# Fitting a helical minibinder to PemK

Near the C-terminus of the growth inhibitor PemK, from an unclassified Devosia, a phenylalanine sits amid a run of leucines. This greasy helix, with nearby strands and loops, is the site for a 90-residue minibinder.

Target sequence: MKRGDIVTTAMQGDYGKPRPALIVQSDTFGETDSVMLLLITSTLERASLLRVDMAPSAANGLRKPSQVQIDRLMTTRRERIGPVVGTAGEQVMTEIDRQLLSFLSLEL

Starting binder: MSKEFKKVIEDIAKMLGLNANDIKKALKEGKGKEVVFALLEAMAARGINMSKELNELMRIAKTSKTPEERRKKGLKVLKKIRKKVKKALQ

This is the structural model for those sequences.
């Protein structure tokens, strides 16, 4: 699994429904046993600065219009990540980077 | 990257246990993206919630009229993040 992959994650126990998540881990300071990810939801929020829209497609494996939740940044152990169901694509990853890297845009 | 921005980023990295020399080298080599992702990962691993600060930065990026205004407001948010990290680690 790699950055840009959309995976399923399961909460501990069977009360957590599997949900999609986007892999965003850094590749500069070495690999760890943990993966950094953003949760994806089909419960859409209008006009949110912290949401990135994703239309369903065969490439991304999503079945419904969905949003990446920029403020739901999480780490989890690599072993707790389910199968890869698709990829987000370059346009989505560029927007994710832009939002998460807002600090760098301040140096223009 | 301004000296003041670089200093605040380095302060945050140091508090989060990242290697100061690695951070300085990455910033000098133009790898600021990788530094920011390392900071975000380290904060997420410690449960430090960044939602307000990310929202504020996005608002600043969309509404600031000049690069100078954007830099000034962004630095203020970065300093708030440093304060939040320091408080979370006490």
């Amino acid at each position: 699994m790699k950055r840009g992959d959309i995976v399923t994650t399961a909460m501990q126990g069977d009360y957590g429904k599997p949900r999609p998540a986007l892999i965003v881990q850094s590749d500069t300071f070495g690999e760890t046993d943990s993966v950094m990810l953003l949760l994806i939801t089909s419960t859409l929020e209008r006009a949110s600065l912290l949401r990135v829209d994703m239309a369903p497609s065969a490439a991304n494996g999503l079945r419904k219009p969905s949003q990446v939740q920029i403020d739901r940044l999480m780490t989890t152990r690599r072993e707790r990540i389910g199968p890869v169901v698709g990829t987000a694509g370059e346009q989505v990853m560029t927007e994710i980077d832009r939002q998460l890297l807002s600090f760098l845009s301040l140096e223009l | 990257m301004s000296k003041e921005f670089k200093k605040v980023i380095e302060d945050i990295a140091k508090m989060l246990g990242l290697n100061a020399n690695d951070i300085k080298k990455a910033l000098k080599e133009g790898k600021g993206k990788e530094v920011v992702f390392a900071l975000l990962e380290a904060m997420a691993a410690r449960g430090i919630n960044m939602s307000k600060e990310l929202n504020e930065l996005m608002r600043i990026a969309k509404t600031s009229k000049t690069p100078e205004e954007r830099r000034k407001k962004g630095l203020k948010v970065l300093k708030k993040i440093r304060k939040k990290v320091k408080k979370a680690l006490q």

Every structure and every effect on binding here comes from a computer prediction, with nothing measured.

At the start, binder helix 3 lays V36, F37 and L40 across PemK's hydrophobic surface, while helices 4 and 5 both reach the target's F103. Each candidate mutates the template, meaning the best binder so far.

## A38H and R71Y

As a variant of the template, A38H with R71Y is a weaker predicted binder. In the template, A38 on helix 3 touches PemK's F29, and R71 on helix 5 lies against its E107. Histidine may crowd the first contact, and tyrosine gives up a positive charge beside an acid, but the candidate has no reliable pose to check either idea against.

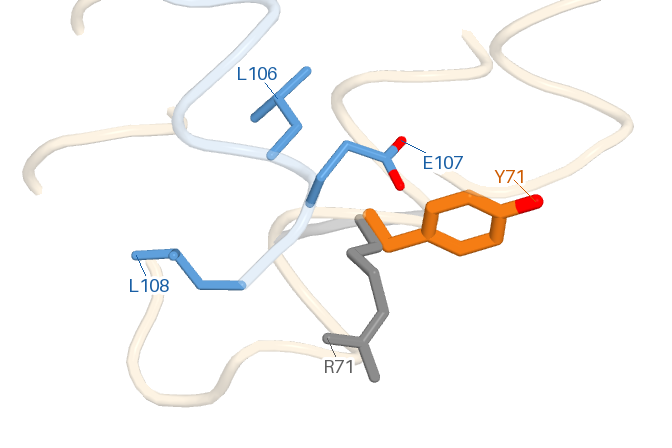
R71Y overlaid on the template's pose near L106, E107 and L108, with the old side chain gray, the new one orange and target residues blue. Each close-up shows one of several predicted models, with close polar atoms joined by dashes; a bond that most other predictions lack is treated as absent in the text.

## L78P

For the binder carrying L78P, predicted association is strongly disfavored relative to the template. L78 packs against PemK's F103 from helix 5. Proline probably both shrinks that contact and distorts the helix, though the resulting pose is too uncertain to read.

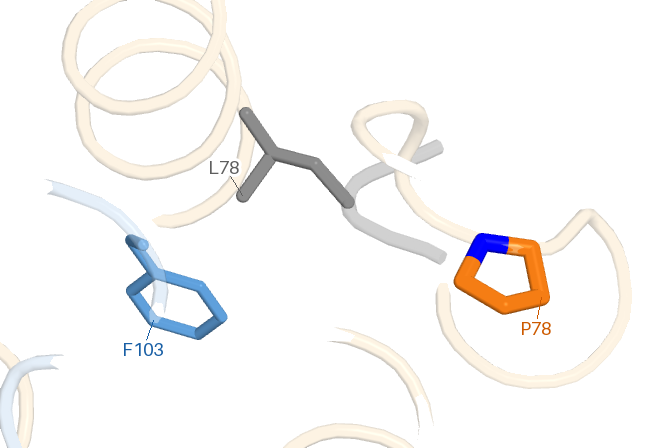
L78P overlaid on the template's pose beside target F103.

## K62R

Swapped into the template, K62R impairs predicted binding. K62, on helix 4, touches PemK's L49 and sits near its like-charged R98. Arginine keeps that charge, and without a dependable pose the loss goes unexplained.

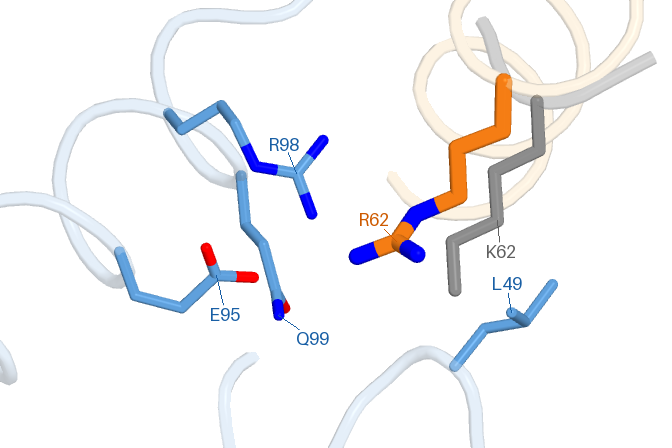
K62R overlaid on the template's pose near target L49, R98 and Q99.

## D22S and M50R

The D22S and M50R candidate is predicted to be a much weaker binder. Neither D22 on helix 2 nor M50 in a loop has a consistent target contact in the template, and the candidate's placement is unresolved. A charge near PemK's hydrophobic patch could be costly, but the two mutations cannot be separated.

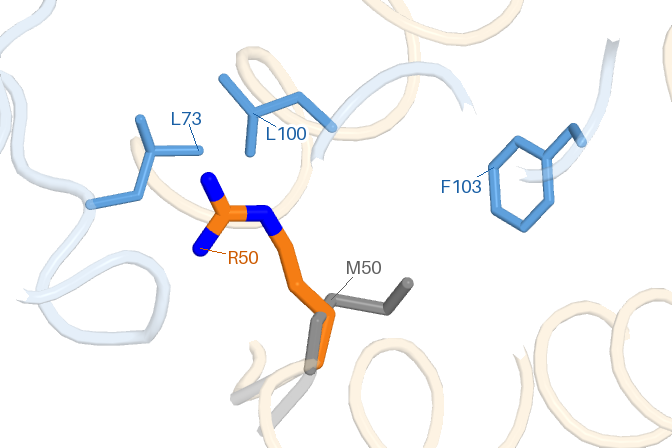
M50R overlaid on the template's pose near target L73, L100 and F103.

## L40V and P67N

With L40V and P67N, computed association is disfavored. L40 reaches from helix 3 to PemK's L73 and L100, while P67 on helix 5 only grazes its L108. Valine is shorter and less suited to helices, which may matter, although no trustworthy pose emerges and either mutation could be responsible.

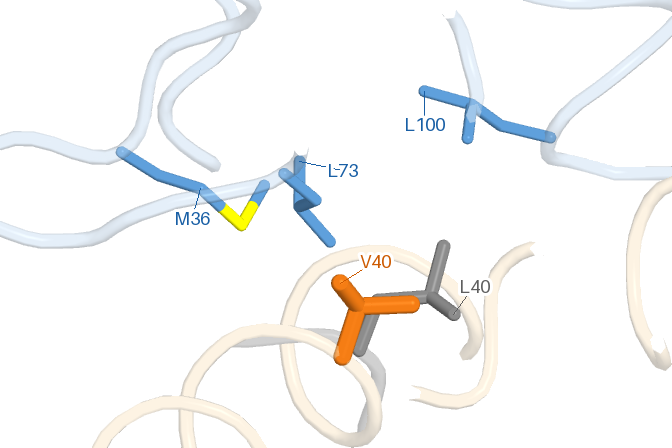
L40V overlaid on the template's pose near target M36, L73 and L100.

## E34D

E34D leaves predicted binding essentially unaltered. E34 on helix 3 rests against PemK's T28, and the shorter aspartate finds no regular partner. Binder F37 also leaves target S26, so both contacts appear dispensable. The template stays.

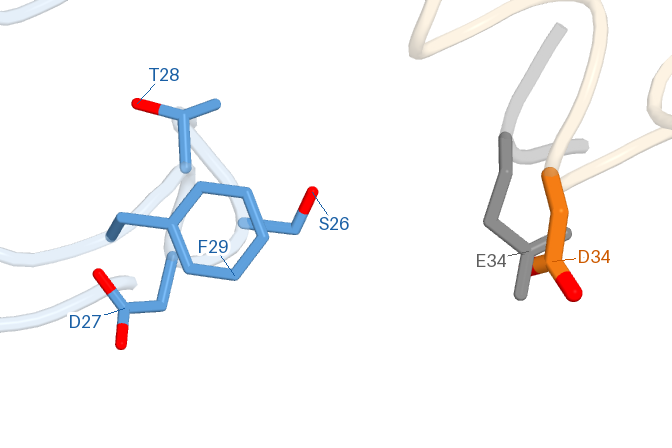
E34D beside target S26, D27, T28 and F29.

## E41K and L57N

Together, E41K and L57N make a stronger predicted binder. On helix 3, E41 merely packed on PemK's M36. Lysine keeps that contact and hydrogen-bonds to target Q25 and S34, including the S34 backbone. On helix 4, asparagine trades L57's packing against PemK's F103 for hydrogen bonds to S105 and the backbone of S102 and F103.

Binder L40, M43 and M50 now touch F103, while V36 leaves it and S2 and F5 release target E107. Both new side chains plausibly help by donating hydrogen bonds around the greasy patch, but neither is tested alone. This pair becomes the template.

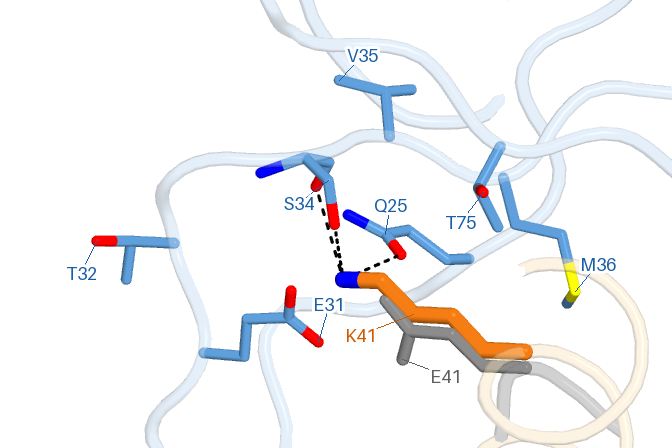
E41K near target Q25, S34 and M36.

## V36F and F37W

For the binder carrying V36F and F37W, modelled association is less favorable than for the new template. On helix 3, F36 keeps PemK's L101 and L104 and swaps L106 for F103. W37 adds target V24, S26 and L101 to the original M36 and L100.

The binder's N-terminus regains E107, but L40 loses M36 and F103, and K41 loses its bond to the S34 backbone. The larger rings may be displacing their neighbors.

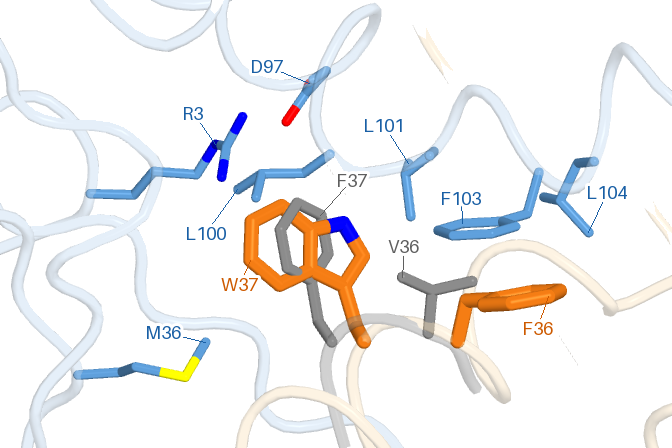
V36F and F37W near target M36, L100, L101, F103 and L104.

## K41Y and L78M

Introducing K41Y and L78M impairs predicted binding. Tyrosine packs on PemK's S34, M36 and T75 but makes none of lysine's hydrogen bonds, and binder L40 slips off M36. Methionine preserves position 78's contact, which in this template is with target L104. The missing bonds are the likelier cause, though the mutations come as a pair.

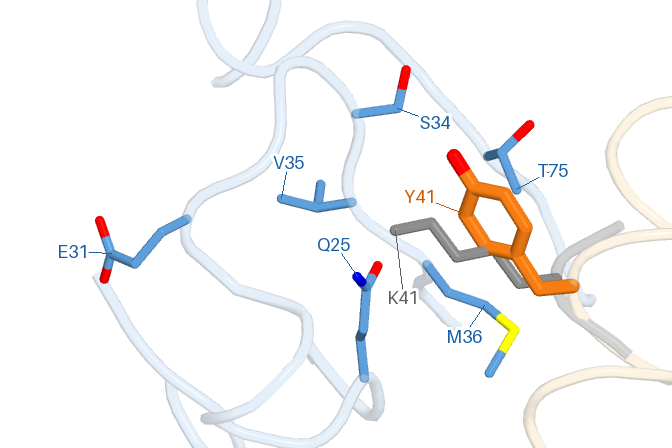
K41Y near target Q25, S34, M36 and T75.

## M1A

The M1A candidate is predicted to be about as effective as the template. The terminal methionine touches PemK's L106, whereas alanine just brushes L108. This end of the chain seems to contribute little through its first side chain, and the mutation is not kept.

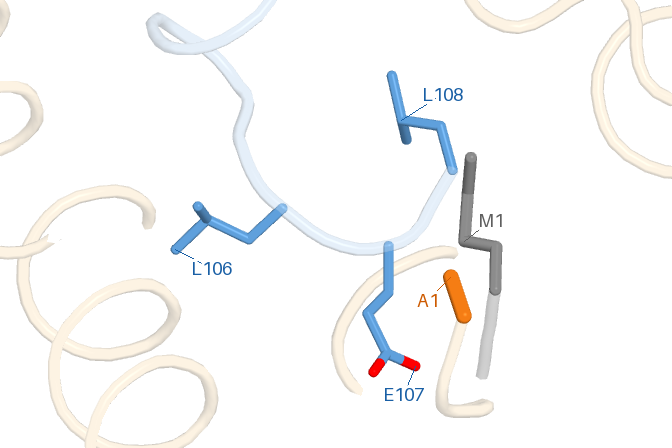
M1A near target L106, E107 and L108.

## F5E and K62R

With F5E and K62R, computed association is on par with the template. On helix 1, glutamate gives up F5's contact with PemK's S105. R62 reaches target L49, where K62 now has no stable partner, and binder L40 loses M36. K62R hurt the starting design, so its effect may depend on context or be offset here. Neither mutation carries forward.

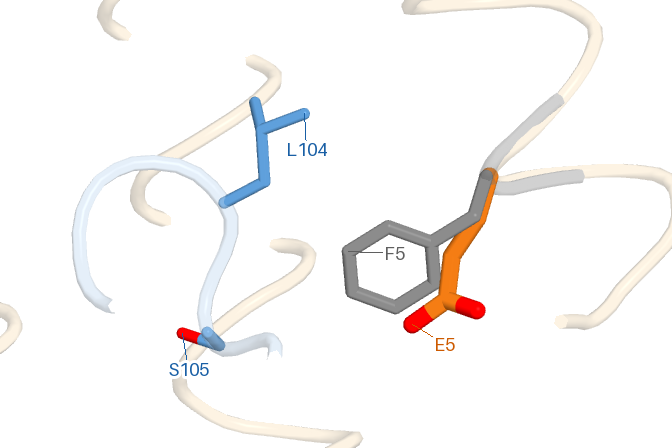
F5E near target L104 and S105.

## F37W

On its own, F37W impairs modelled binding. Tryptophan keeps PemK's M36 and L100 and adds V24, but binder L40 loses M36 and K41 loses both kinds of hydrogen bond to S34. This echoes the V36F and F37W pair, suggesting that extra bulk at 37 unseats the next turn of helix 3.

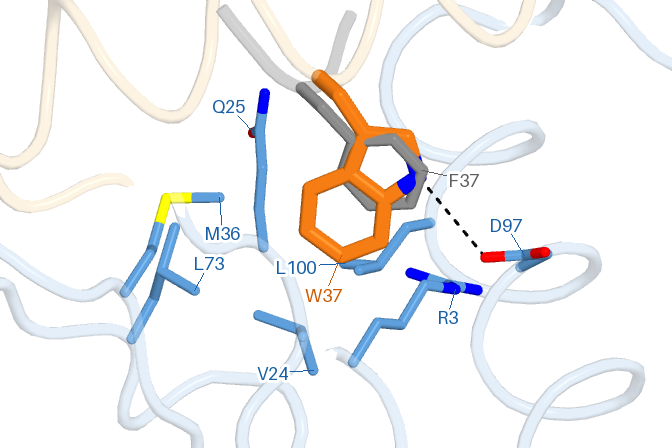
F37W near target V24, Q25, M36 and L100.

## L16Q and K33A

L16Q with K33A gives a far weaker predicted binder. K33, on helix 3, forms a salt bridge with PemK's D97 and packs on L101, but lies near the like-charged R3. Alanine loses both charge interactions and touches D97 and L100. Binder V36 and L40 come off target L101 and L100, and K41 loses its S34 backbone bond.

Position 16, on helix 1, has no lasting target contact before or after, so glutamine might instead disturb the binder's own packing. The blame cannot be divided.

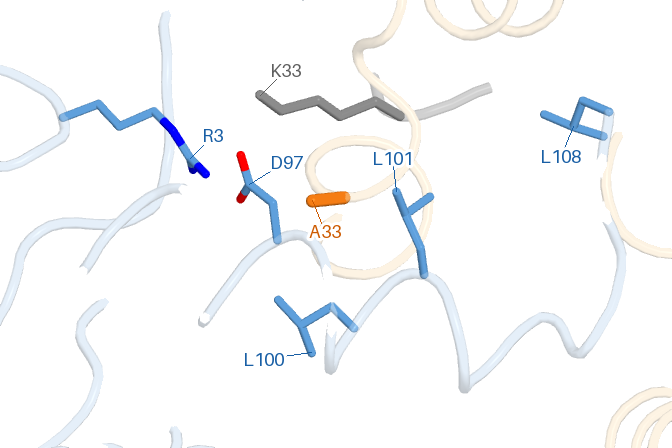
K33A near target R3, D97, L100 and L101.

## S51D

For the S51D binder, predicted association is disfavored. S51 on helix 4 hydrogen-bonds to PemK's D71. Aspartate moves instead to M74 and T75, bonding with T75 as the whole binder shifts. Binder N55 picks up D71, but L40 leaves target L73 and L100, and I23 leaves F29. Repulsion between the two aspartates may drive this costly move.

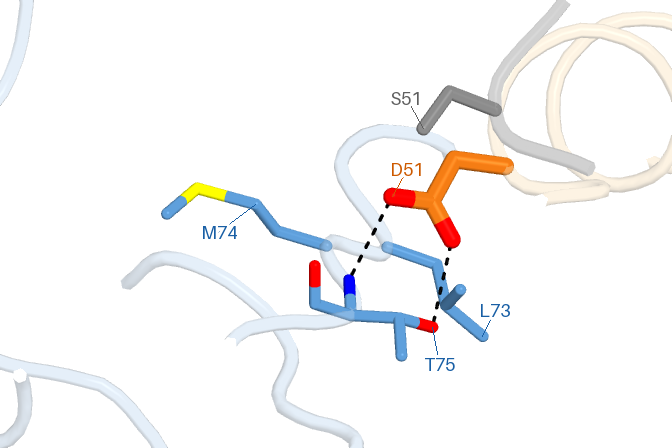
S51D near target L73, M74 and T75, with the old binder overlaid on the new pose.

## F37K and I81M

F37K and I81M together severely impair predicted binding. Lysine abandons F37's packing on PemK's M36 and L100, while methionine on helix 5 retains I81's contact with F103. The binder shifts, pulling I23 and A38 off target F29. A charge replacing a ring on hydrophobic ground is the probable culprit, though it is not isolated.

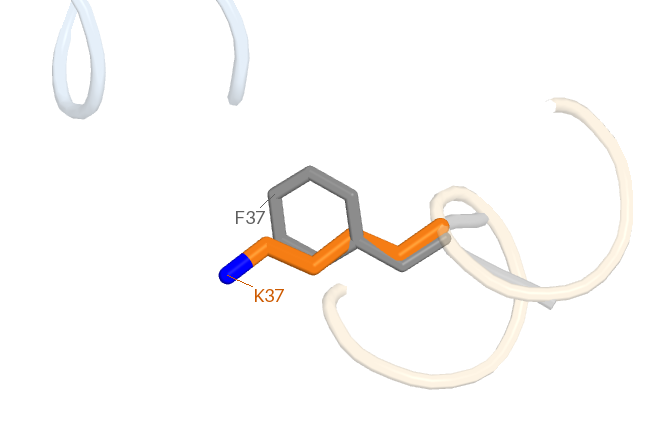
F37K with the old binder overlaid on the new pose, where no target residue is near enough to draw.

## K33E

As a variant of the template, K33E is a much stronger predicted binder. Glutamate keeps the contact with PemK's L101, gives up the D97 salt bridge and ends the like-charge pairing with R3. Binder S2 hydrogen-bonds to target E107 again, and F5 meets F103 as L40 and M43 leave it.

An acid may suit R3's surroundings better, although no new salt bridge appears. Removing the positive charge was not enough when K33A came with L16Q, so glutamate's charge or length may also count. K33E is kept.

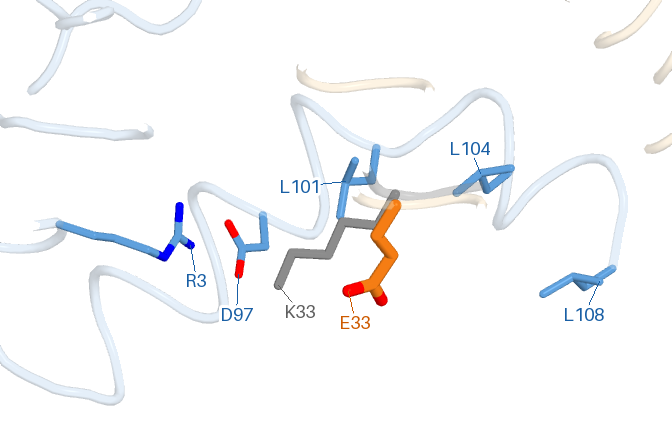
K33E near target R3, D97 and L101.

## What PemK wants from a binder

The best design carries K33E, E41K and L57N. Its modelled interface is confident, and its predicted binding is far better than the start's.

Final binder: MSKEFKKVIEDIAKMLGLNANDIKKALKEGKGEEVVFALLKAMAARGINMSKELNENMRIAKTSKTPEERRKKGLKVLKKIRKKVKKALQ

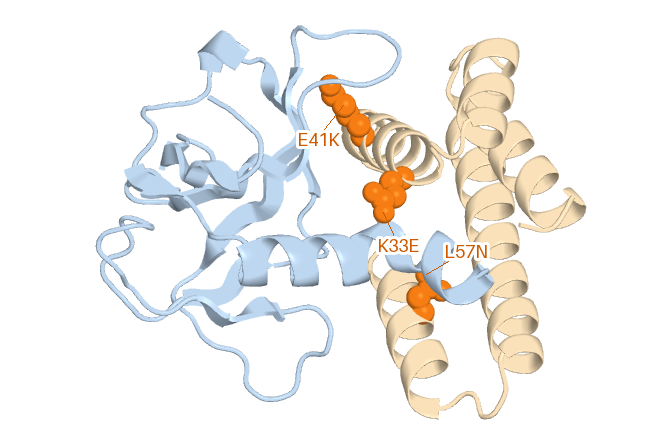
The final complex, with PemK pale blue, the binder pale orange and side chains that differ from the start as orange spheres.

The predictions favor a hydrophobic center: binder F37 and L40 against PemK's M36 and L100, V36 against L101, and F5, V77, L78 and I81 around F103. At 37, phenylalanine fares better than tryptophan.

Around that center they favor polar side chains: K41 bonding to target S34, N57 to S102, and a small neutral S51 to D71. At 33, near PemK's R3, they prefer glutamate to lysine, even at the price of a salt bridge.

They argue against extra bulk at 37, aspartate at 51 and proline at 78. Less certainly, since these came in pairs, they also disfavor a charge at 37, a shorter side chain at 40 and tyrosine at 41.